# Side-chain chemistry at a nanobody interface with DRG37_04455

The site on the bacterial nucleoid-associated protein DRG37_04455 posed a problem of mixed chemistry. Hydrophobic side chains lay beside a group of aspartates, a glycine-rich loop offered little but backbone, and a helix presented amides and a lysine. A binder had to cover the nonpolar surface while accommodating the polar groups around it.

Target sequence: MCAKAGLDRNVVLLFYQCMSFNMNELLTQLKNIQSRIKEIQARLGDKTVDAEAGGGMVRVTLTGRQELKEIKLDPICVDKRDIPMLEDLILAAVNQGIKKSRELASEELKDLAGGLPIPIDLF

Starting nanobody (VHH): QVQLQESGGGLVQAGGSLRLSCAASGSLEDIDLAGWYRQAPGKQREFVAISVRGRTMYAGSVKGRFTISRDNAKNTVYLQMNSLEPEDTAVYYCNVDKDGSTYWGQGTQVTVSA

The predicted pose of the binder on its target:
Amino acid sequence: MCAKAGLDRNVVLLFYQCMSFNMNELLTQLKNIQSRIKEIQARLGDKTVDAEAGGGMVRVTLTGRQELKEIKLDPICVDKRDIPMLEDLILAAVNQGIKKSRELASEELKDLAGGLPIPIDLF
Amino acid sequence: QVQLQESGGGLVQAGGSLRLSCAASGSLEDIDLAGWYRQAPGKQREFVAISVRGRTMYAGSVKGRFTISRDNAKNTVYLQMNSLEPEDTAVYYCNVDKDGSTYWGQGTQVTVSA
């Protein structure tokens, strides 16, 4: 334990050396984690999730970076007399897809962080 | 994590009525979409009715005869089926969307005899 004792020169020196060694090791580990995060971010862009609403009337595909890639509509849900229904179905599917994309990113990061929660806003 | 249980199916004569129920085993306070689908033997599952943000939509073949509703206090979705025809014979499935996931029931058989 690196605790300051105040009066003992050898304990102060040991504390200082312990802090310095731990800081260098932390910086190295942080650089490794940063490199791994960048690699994971690139791979998330190549991964996709699918979501749907209305039992498949609207299907969406997003990347692991929450980018919409595709929207598929079943013609049965496209009715010019009820545009708000179509809008609500699209909203439901897209919001579901965004949630799945966040979960995918969180899962990819868990092994890197040893199970610690990482804010998905870093992506 | 949400389990759905349909009930109310059975055998009914043409022209009769049935009310299907779909009860959730978990909380449905935040469901935005509930729906009913059906699948006849040898056919693809087809849309019957949905409720989205207070709006309803029906397949053309059932419009005017079927009504979707729900009771939020009981976390139950209903399908009132009137003027049943033999062509309505199918297994009926309910579904809900909650928390970014879609959940389906196990289905209930509806058989309409001539």
């Amino acid at each position: 334990m690196c605790a300051k004792a105040g009066l003992d020169r050898n304990v102060v020196l040991l504390f200082y050396q312990c802090m310095s060694f731990n800081m260098n090791e932390l910086l190295t580990q942080l650089k490794n984690i940063q490199s791994r995060i960048k690699e994971i971010q690139a791979r998330l862009g190549d991964k996709t999730v699918d979501a749907e609403a209305g039992g498949g009337m609207v299907r969406v595909t997003l990347t692991g970076r929450q980018e919409l890639k595709e929207i598929k509509l079943d013609p049965i849900c496209v009715d010019k007399r009820d545009i708000p229904m179509l809008e609500d179905l699209i909203l439901a599917a897209v919001n579901q897809g965004i949630k799945k994309s966040r979960e995918l990113a969180s899962e990819e990061l868990k092994d890197l962080a040893g199970g610690l929660p990482i804010p998905i806003d870093l992506f | 994590q949400v389990q759905l249980q349909e009930s109310g199916g059975g055998l009914v004569q043409a022209g009769g009525s049935l009310r299907l129920s779909c009860a959730a085993s978990g909380s449905l306070e935040d469901i935005d979409l509930a729906g009913w689908y059906r699948q006849a033997p040898g056919k693809q599952r087809e849309f019957v009715a949905i409720s989205v943000r207070g709006r309803t939509m029906y397949a053309g073949s059932v419009k005017g005869r079927f009504t979707i509703s729900r009771d939020n206090a009981k976390n139950t979705v209903y399908l009132q089926m009137n003027s049943l025809e033999p062509e309505d014979t199918a297994v009926y499935y309910c579904n809900v969307d909650k928390d970014g996931s879609t959940y389906w029931g196990q289905g209930t058989q509806v058989t309409v005899s001539a």

Residues were numbered sequentially along each chain, without an antibody numbering scheme. In the starting model, the nanobody's framework residues Y37 and W104 lay against the target's glycine loop, its CDR2 faced the region around target M85 and D88, and its CDR3 reached target Q96 and K99. Each trial made one mutation in the working design, the best nanobody up to that point, and was compared with it. All structures and binding outcomes were computational estimates, and none was measured.

## The helical surface and the acidic loop

The first trial gave G100L, a variant predicted to bind the target better. The CDR3 glycine had made a backbone hydrogen bond to target Q96. Leucine instead packed against target N95 and K99, and the neighbouring binder S101 gained a hydrogen bond to K99. Lysine has a long hydrocarbon stem, which plausibly gave the leucine a nonpolar surface to rest on. G100L entered the working design.

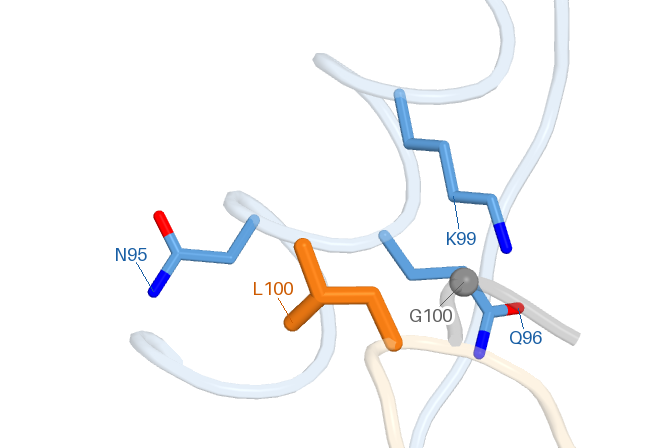
G100L beside target N95, Q96 and K99, with the old side chain in gray, the new one in orange and target residues in blue. Here and below, any dashes link polar atoms that lie close in one sampled model; the text counts only contacts that most of the models share.

The M57K variant showed improved binding in the prediction. The binder's methionine, in CDR2, had packed against the target's M57, C77 and M85. Lysine exchanged these contacts for packing on target I76 and a salt bridge to D79, while binder I50 lost touch with target L89. So near an acidic loop, a polar side chain may have been the more suitable occupant. The mutation was retained.

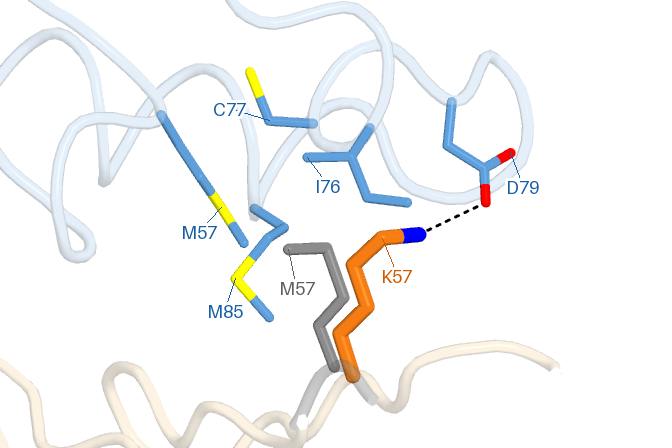
M57K with target M57, I76, C77, D79 and M85.

Predicted binding after V52S was stronger. Serine kept the packing that the CDR2 valine had made on target M85 and D88, and added a hydrogen bond to D88. Nearby, binder L33 reached target L89, and binder N95 bonded to the backbone of target G55. A small polar group was probably a better neighbour for the carboxylate than a branched hydrocarbon. V52S joined G100L and M57K in the working design.

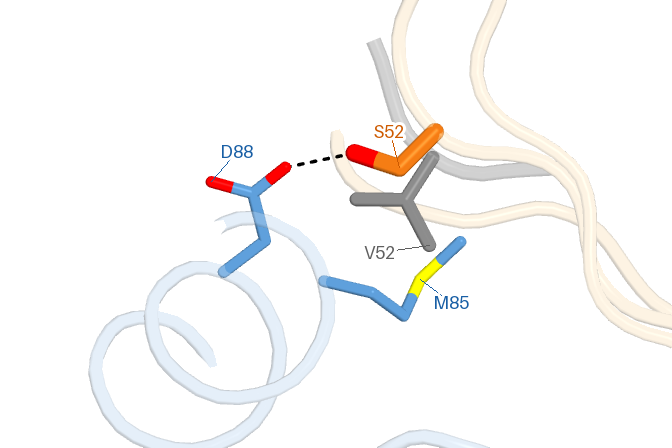
V52S with target M85 and D88.

## The CDR3 edge and the contacts around target D88

The T102S variant was expected to bind about as well as the working design. The CDR3 threonine had only grazed target Q96, and serine lay just as loosely against Q96 and E52. The methyl group that distinguishes the two apparently contributed little, and threonine was kept.

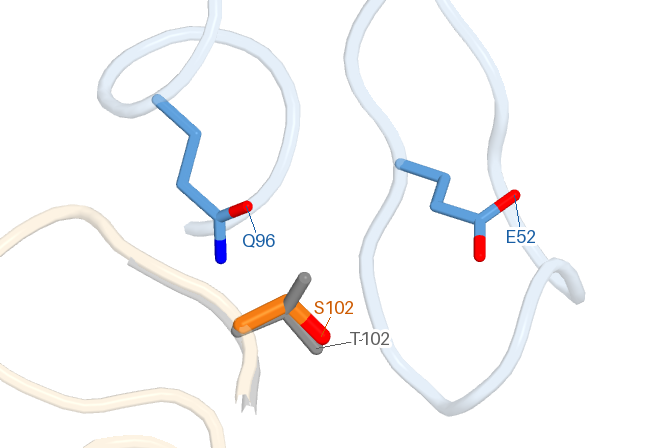
T102S with target E52 and Q96.

S101N showed essentially unchanged binding in the model. Like serine, asparagine formed a hydrogen bond to target K99. Either a hydroxyl or an amide oxygen can accept a bond from lysine, which may explain the equivalence. The mutation was not adopted.

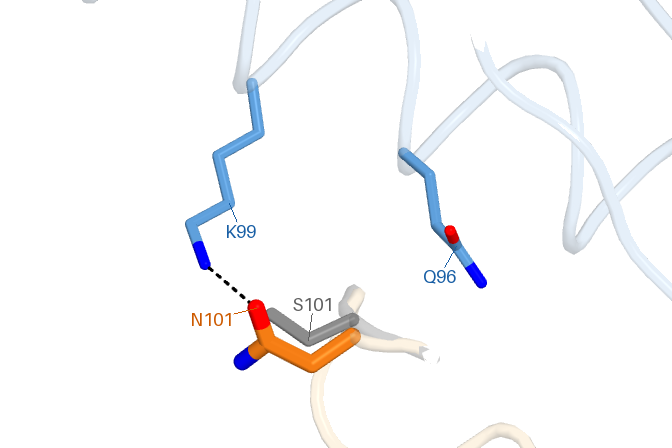
S101N with target Q96 and K99.

Computed binding after R55F was about the same. The CDR2 arginine had packed on target P84 and formed a salt bridge with D88, whereas phenylalanine kept only the packing. Binder N95 also lost its bond to target G55. Either the salt bridge was worth little or an aromatic ring against proline made up for it. Arginine stayed.

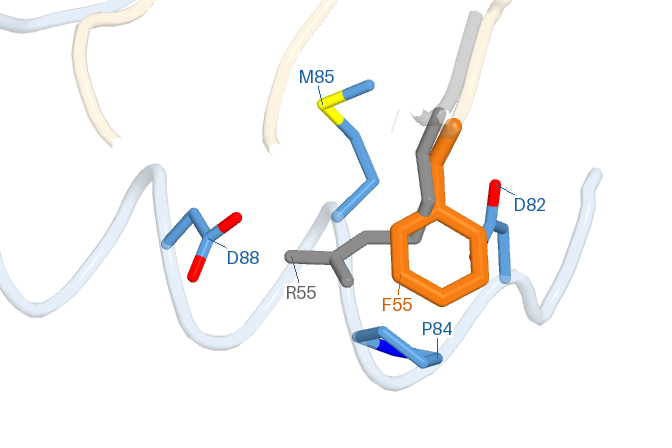
R55F with target D82, P84, M85 and D88.

The L33G variant was predicted to bind worse. Leucine in CDR1 had packed against target L89, and glycine made no lasting contact. Binder S52 also lost its hold on target D88, suggesting that the leucine both covered hydrophobic surface and supported CDR2. New hydrogen bonds from binder T102 to target E52 and Q96 did not compensate, and L33 was kept.

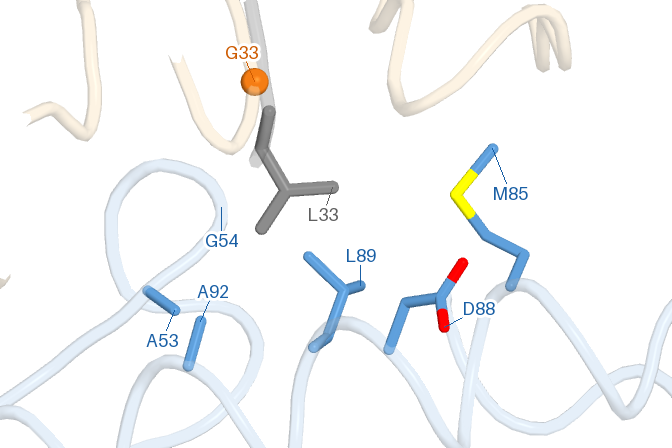
L33G with target A53, G54, M85, D88, L89 and A92.

L100I showed reduced binding in the prediction and was set aside. Isoleucine packed on target N95 and K99, as leucine had, and also touched Q96, so lost contacts did not explain the result. Its branch lies next to the backbone, which may have suited the CDR3 loop less well.

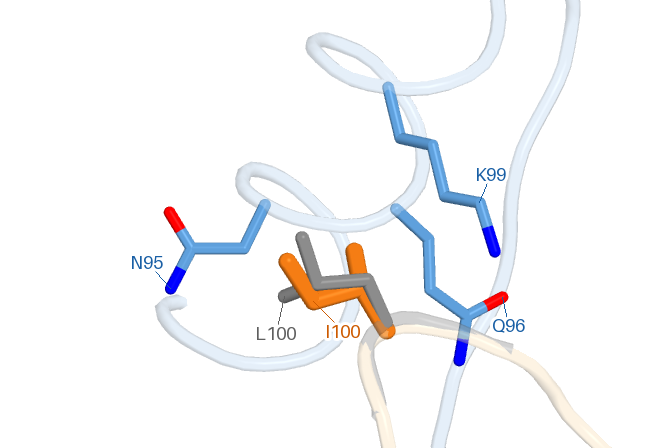
L100I with target N95, Q96 and K99.

Modelled binding after S52F was weaker. Phenylalanine packed on target M85, D88 and L89, but could not replace serine's hydrogen bond to D88. Binder L33 shifted from target L89 to G54, and binder D97 lost its packing on target A53. The ring seemed to gain its surface at its neighbours' expense, and serine remained.

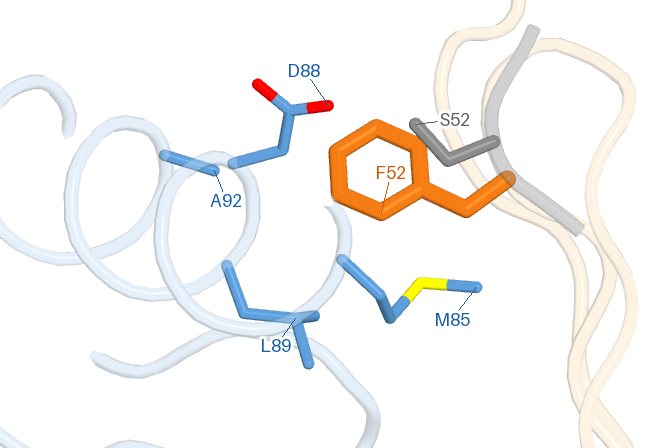
S52F with target M85, D88, L89 and A92.

The D99Y variant was predicted to bind worse and was discarded. The CDR3 aspartate had only brushed target K99, and tyrosine found no stable partner on the target. These contacts offered little explanation, although the aspartate may have attracted the lysine from a distance or helped to shape the loop.

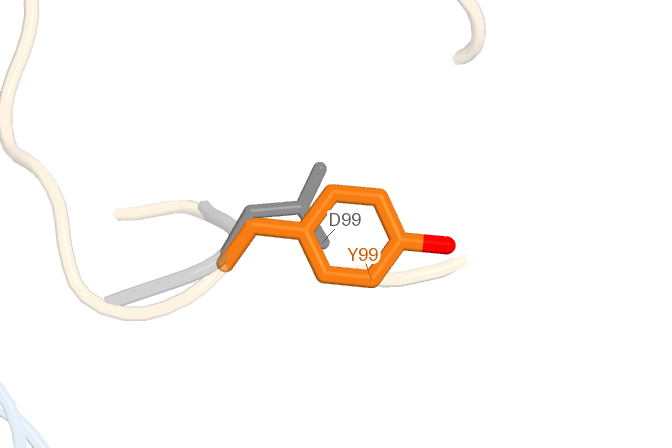
D99Y, with no target residue near enough to be drawn.

T102L showed greatly reduced binding in the model. Where threonine had grazed target Q96, leucine packed on E52. Meanwhile, binder N95 and D97 lost their hydrogen bonds to the backbone of target G55 and G54, and D97 came away from A53. The larger, nonpolar side chain appeared to unseat CDR3 from the glycine loop. Threonine was retained.

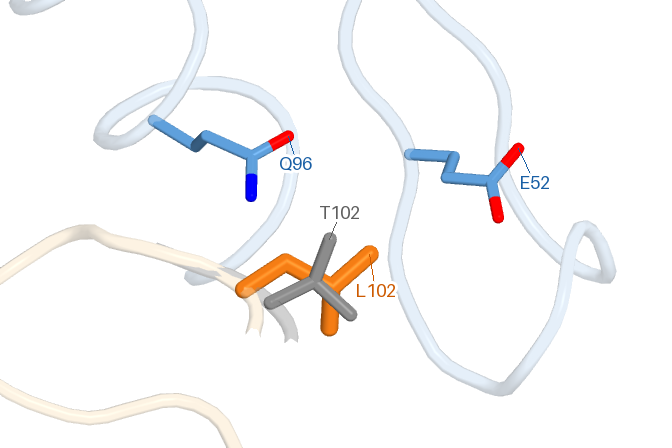
T102L with target E52 and Q96.

## The target M85 patch and the approach to K99

Predicted binding after S52I was weaker. Isoleucine packed on target M85 and D88 but lacked serine's hydrogen bond, and binder L33 again left target L89. The result echoed the earlier valine and phenylalanine, consistent with hydrophobic bulk being unwelcome here. The working design was unchanged.

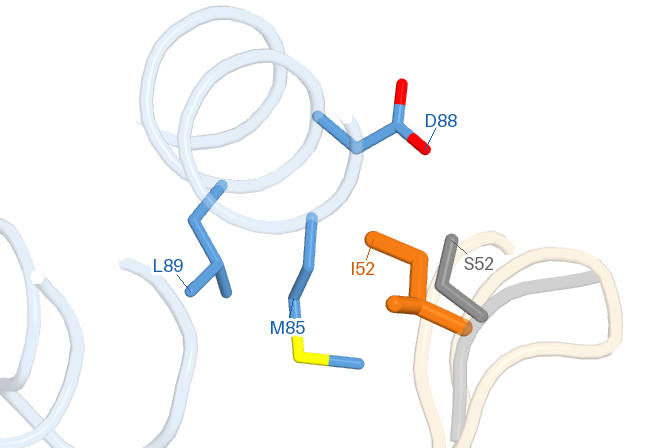
S52I with target M85, D88 and L89.

The K57N variant was expected to bind about equally well. Lysine had formed a salt bridge with target D79 and a hydrogen bond to the backbone of I76, while asparagine only skimmed I76 and D82. The bridge thus appeared dispensable, and the earlier gain may have owed more to replacing methionine with a polar residue. Lysine was kept.

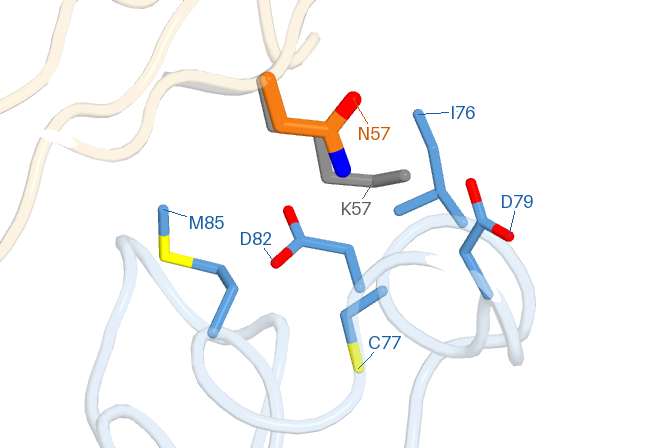
K57N with target I76, C77, D79, D82 and M85.

S101T showed reduced binding in the prediction. Threonine preserved serine's hydrogen bond to target K99, but binder N95 and D97 lost their contacts with target A53, G54 and G55, as they had with T102L. An extra methyl group beside the backbone may have been enough to shift CDR3. The mutation was dropped.

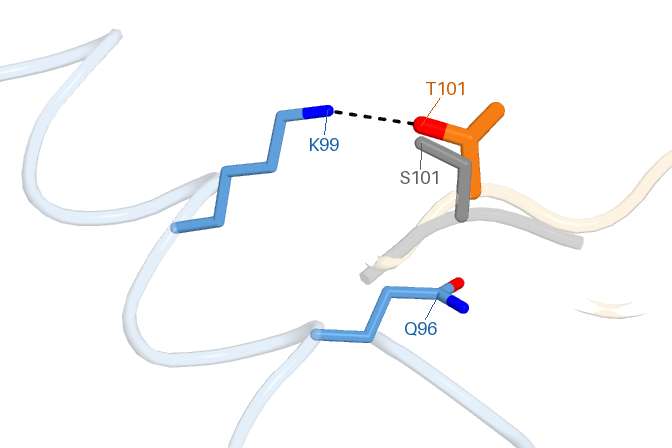
S101T with target Q96 and K99.

Computed binding after S52R was far weaker. Arginine replaced serine's hydrogen bond with a salt bridge to target D88, but it gave up the packing on M85, and binder D97 lost target A53. The long side chain probably fitted poorly, and it added positive charge where binder R53 and R55 already lay. Serine stayed in place.

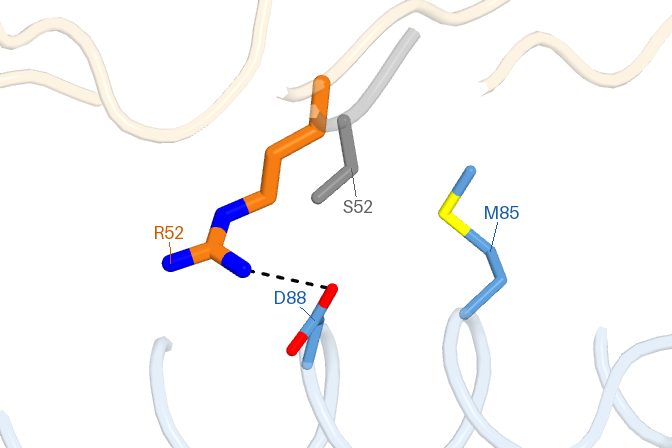
S52R with target M85 and D88.

The I50L variant was predicted to bind about equally well. Isoleucine in CDR2 had packed on target M57 and M85, whereas leucine packed on M85 and L89, and binder R55 gained a salt bridge to target D82. The hydrophobic patch seemed to accept either isomer, and isoleucine was kept.

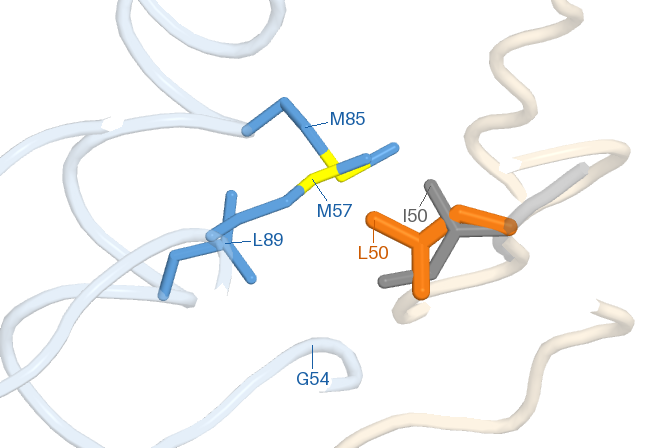
I50L with target G54, M57, M85 and L89.

S52D showed improved binding in the model. Aspartate kept the packing on target M85 and D88, but lost serine's hydrogen bond and placed a like charge close to D88, so its own contacts did not explain the gain. Elsewhere, binder R55 gained a salt bridge to target D82, and binder K57 packed on M85. A compact carboxylate may have helped to organize the basic residues of CDR2. Aspartate replaced serine in the working design.

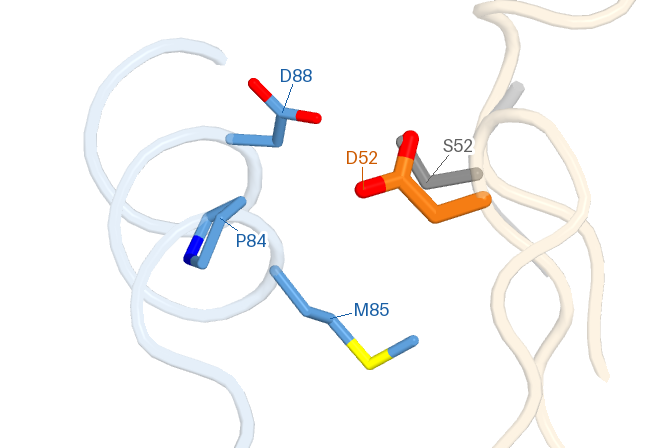
S52D with target P84, M85 and D88.

Predicted binding after S101N, now tried alongside binder D52, was again about the same. Asparagine reproduced serine's hydrogen bond to target K99, supporting the view that either polar group could serve. Serine was retained.

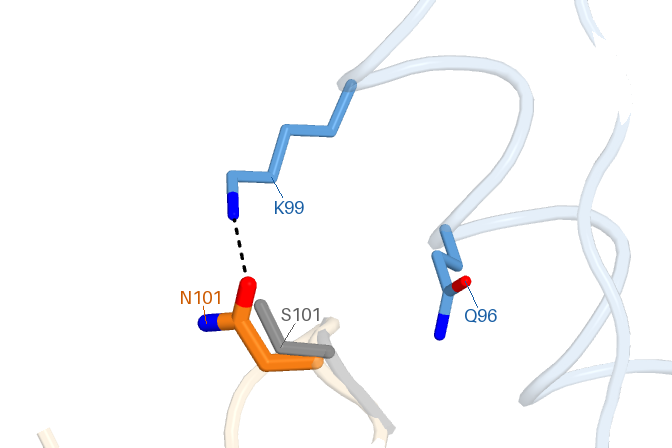
S101N with target Q96 and K99.

The S101V variant was predicted to bind far worse and was rejected. Valine lost serine's hydrogen bond and made only slight contact with target Q96 and K99. Binder N95 and D97 again let go of the glycine loop. Valine shares threonine's branched shape but lacks its hydroxyl, so it plausibly suffered both a displaced CDR3 and the loss of the bond to K99.

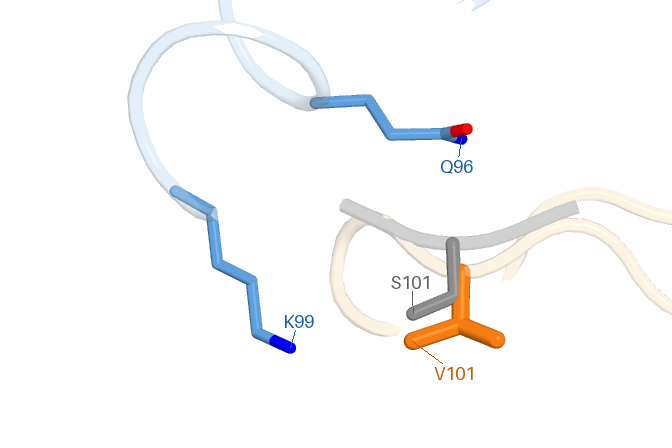
S101V with target Q96 and K99.

## The interface as a whole

The best design was V52D+M57K+G100L. It was predicted to bind far better than the starting nanobody, although its interface was modelled with only moderate confidence.

Final sequence: QVQLQESGGGLVQAGGSLRLSCAASGSLEDIDLAGWYRQAPGKQREFVAISDRGRTKYAGSVKGRFTISRDNAKNTVYLQMNSLEPEDTAVYYCNVDKDLSTYWGQGTQVTVSA

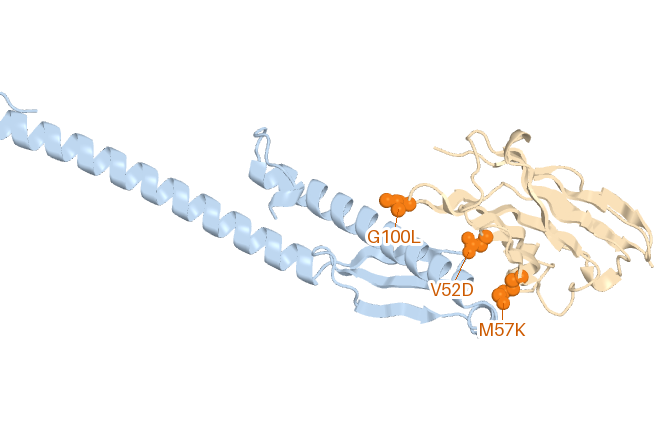
The whole final complex, with the target in pale blue, the binder in pale orange and the side chains that differ from the start as orange spheres.

The predictions favored a binder that covered the hydrophobic patch, with leucine at binder position 33 against target L89 and isoleucine or leucine at 50 against M85. Binder Y37, N95, D97 and W104 held the glycine loop, F47 covered target M57 and I76, and R53 paired with D88, although none of these binder residues was varied. In CDR2, position 52 did best with a small polar side chain, aspartate ahead of serine. Position 57 accepted lysine or asparagine, and 55 accepted arginine or phenylalanine against target P84. In CDR3, the models preferred aspartate at 99, leucine at 100 against target N95 and K99, serine or asparagine at 101 to bond with K99, and threonine or serine at 102.

The predictions disfavored glycine at binder position 33, hydrophobic or long side chains at 52, tyrosine at 99, branching next to the backbone at 100 or 101, and leucine at 102. An added salt bridge or extra packing was no guarantee of better predicted binding, and the largest losses all coincided with binder D97 slipping from target A53. The favored side chains were those that fitted their own position while leaving CDR3 seated on the glycine loop.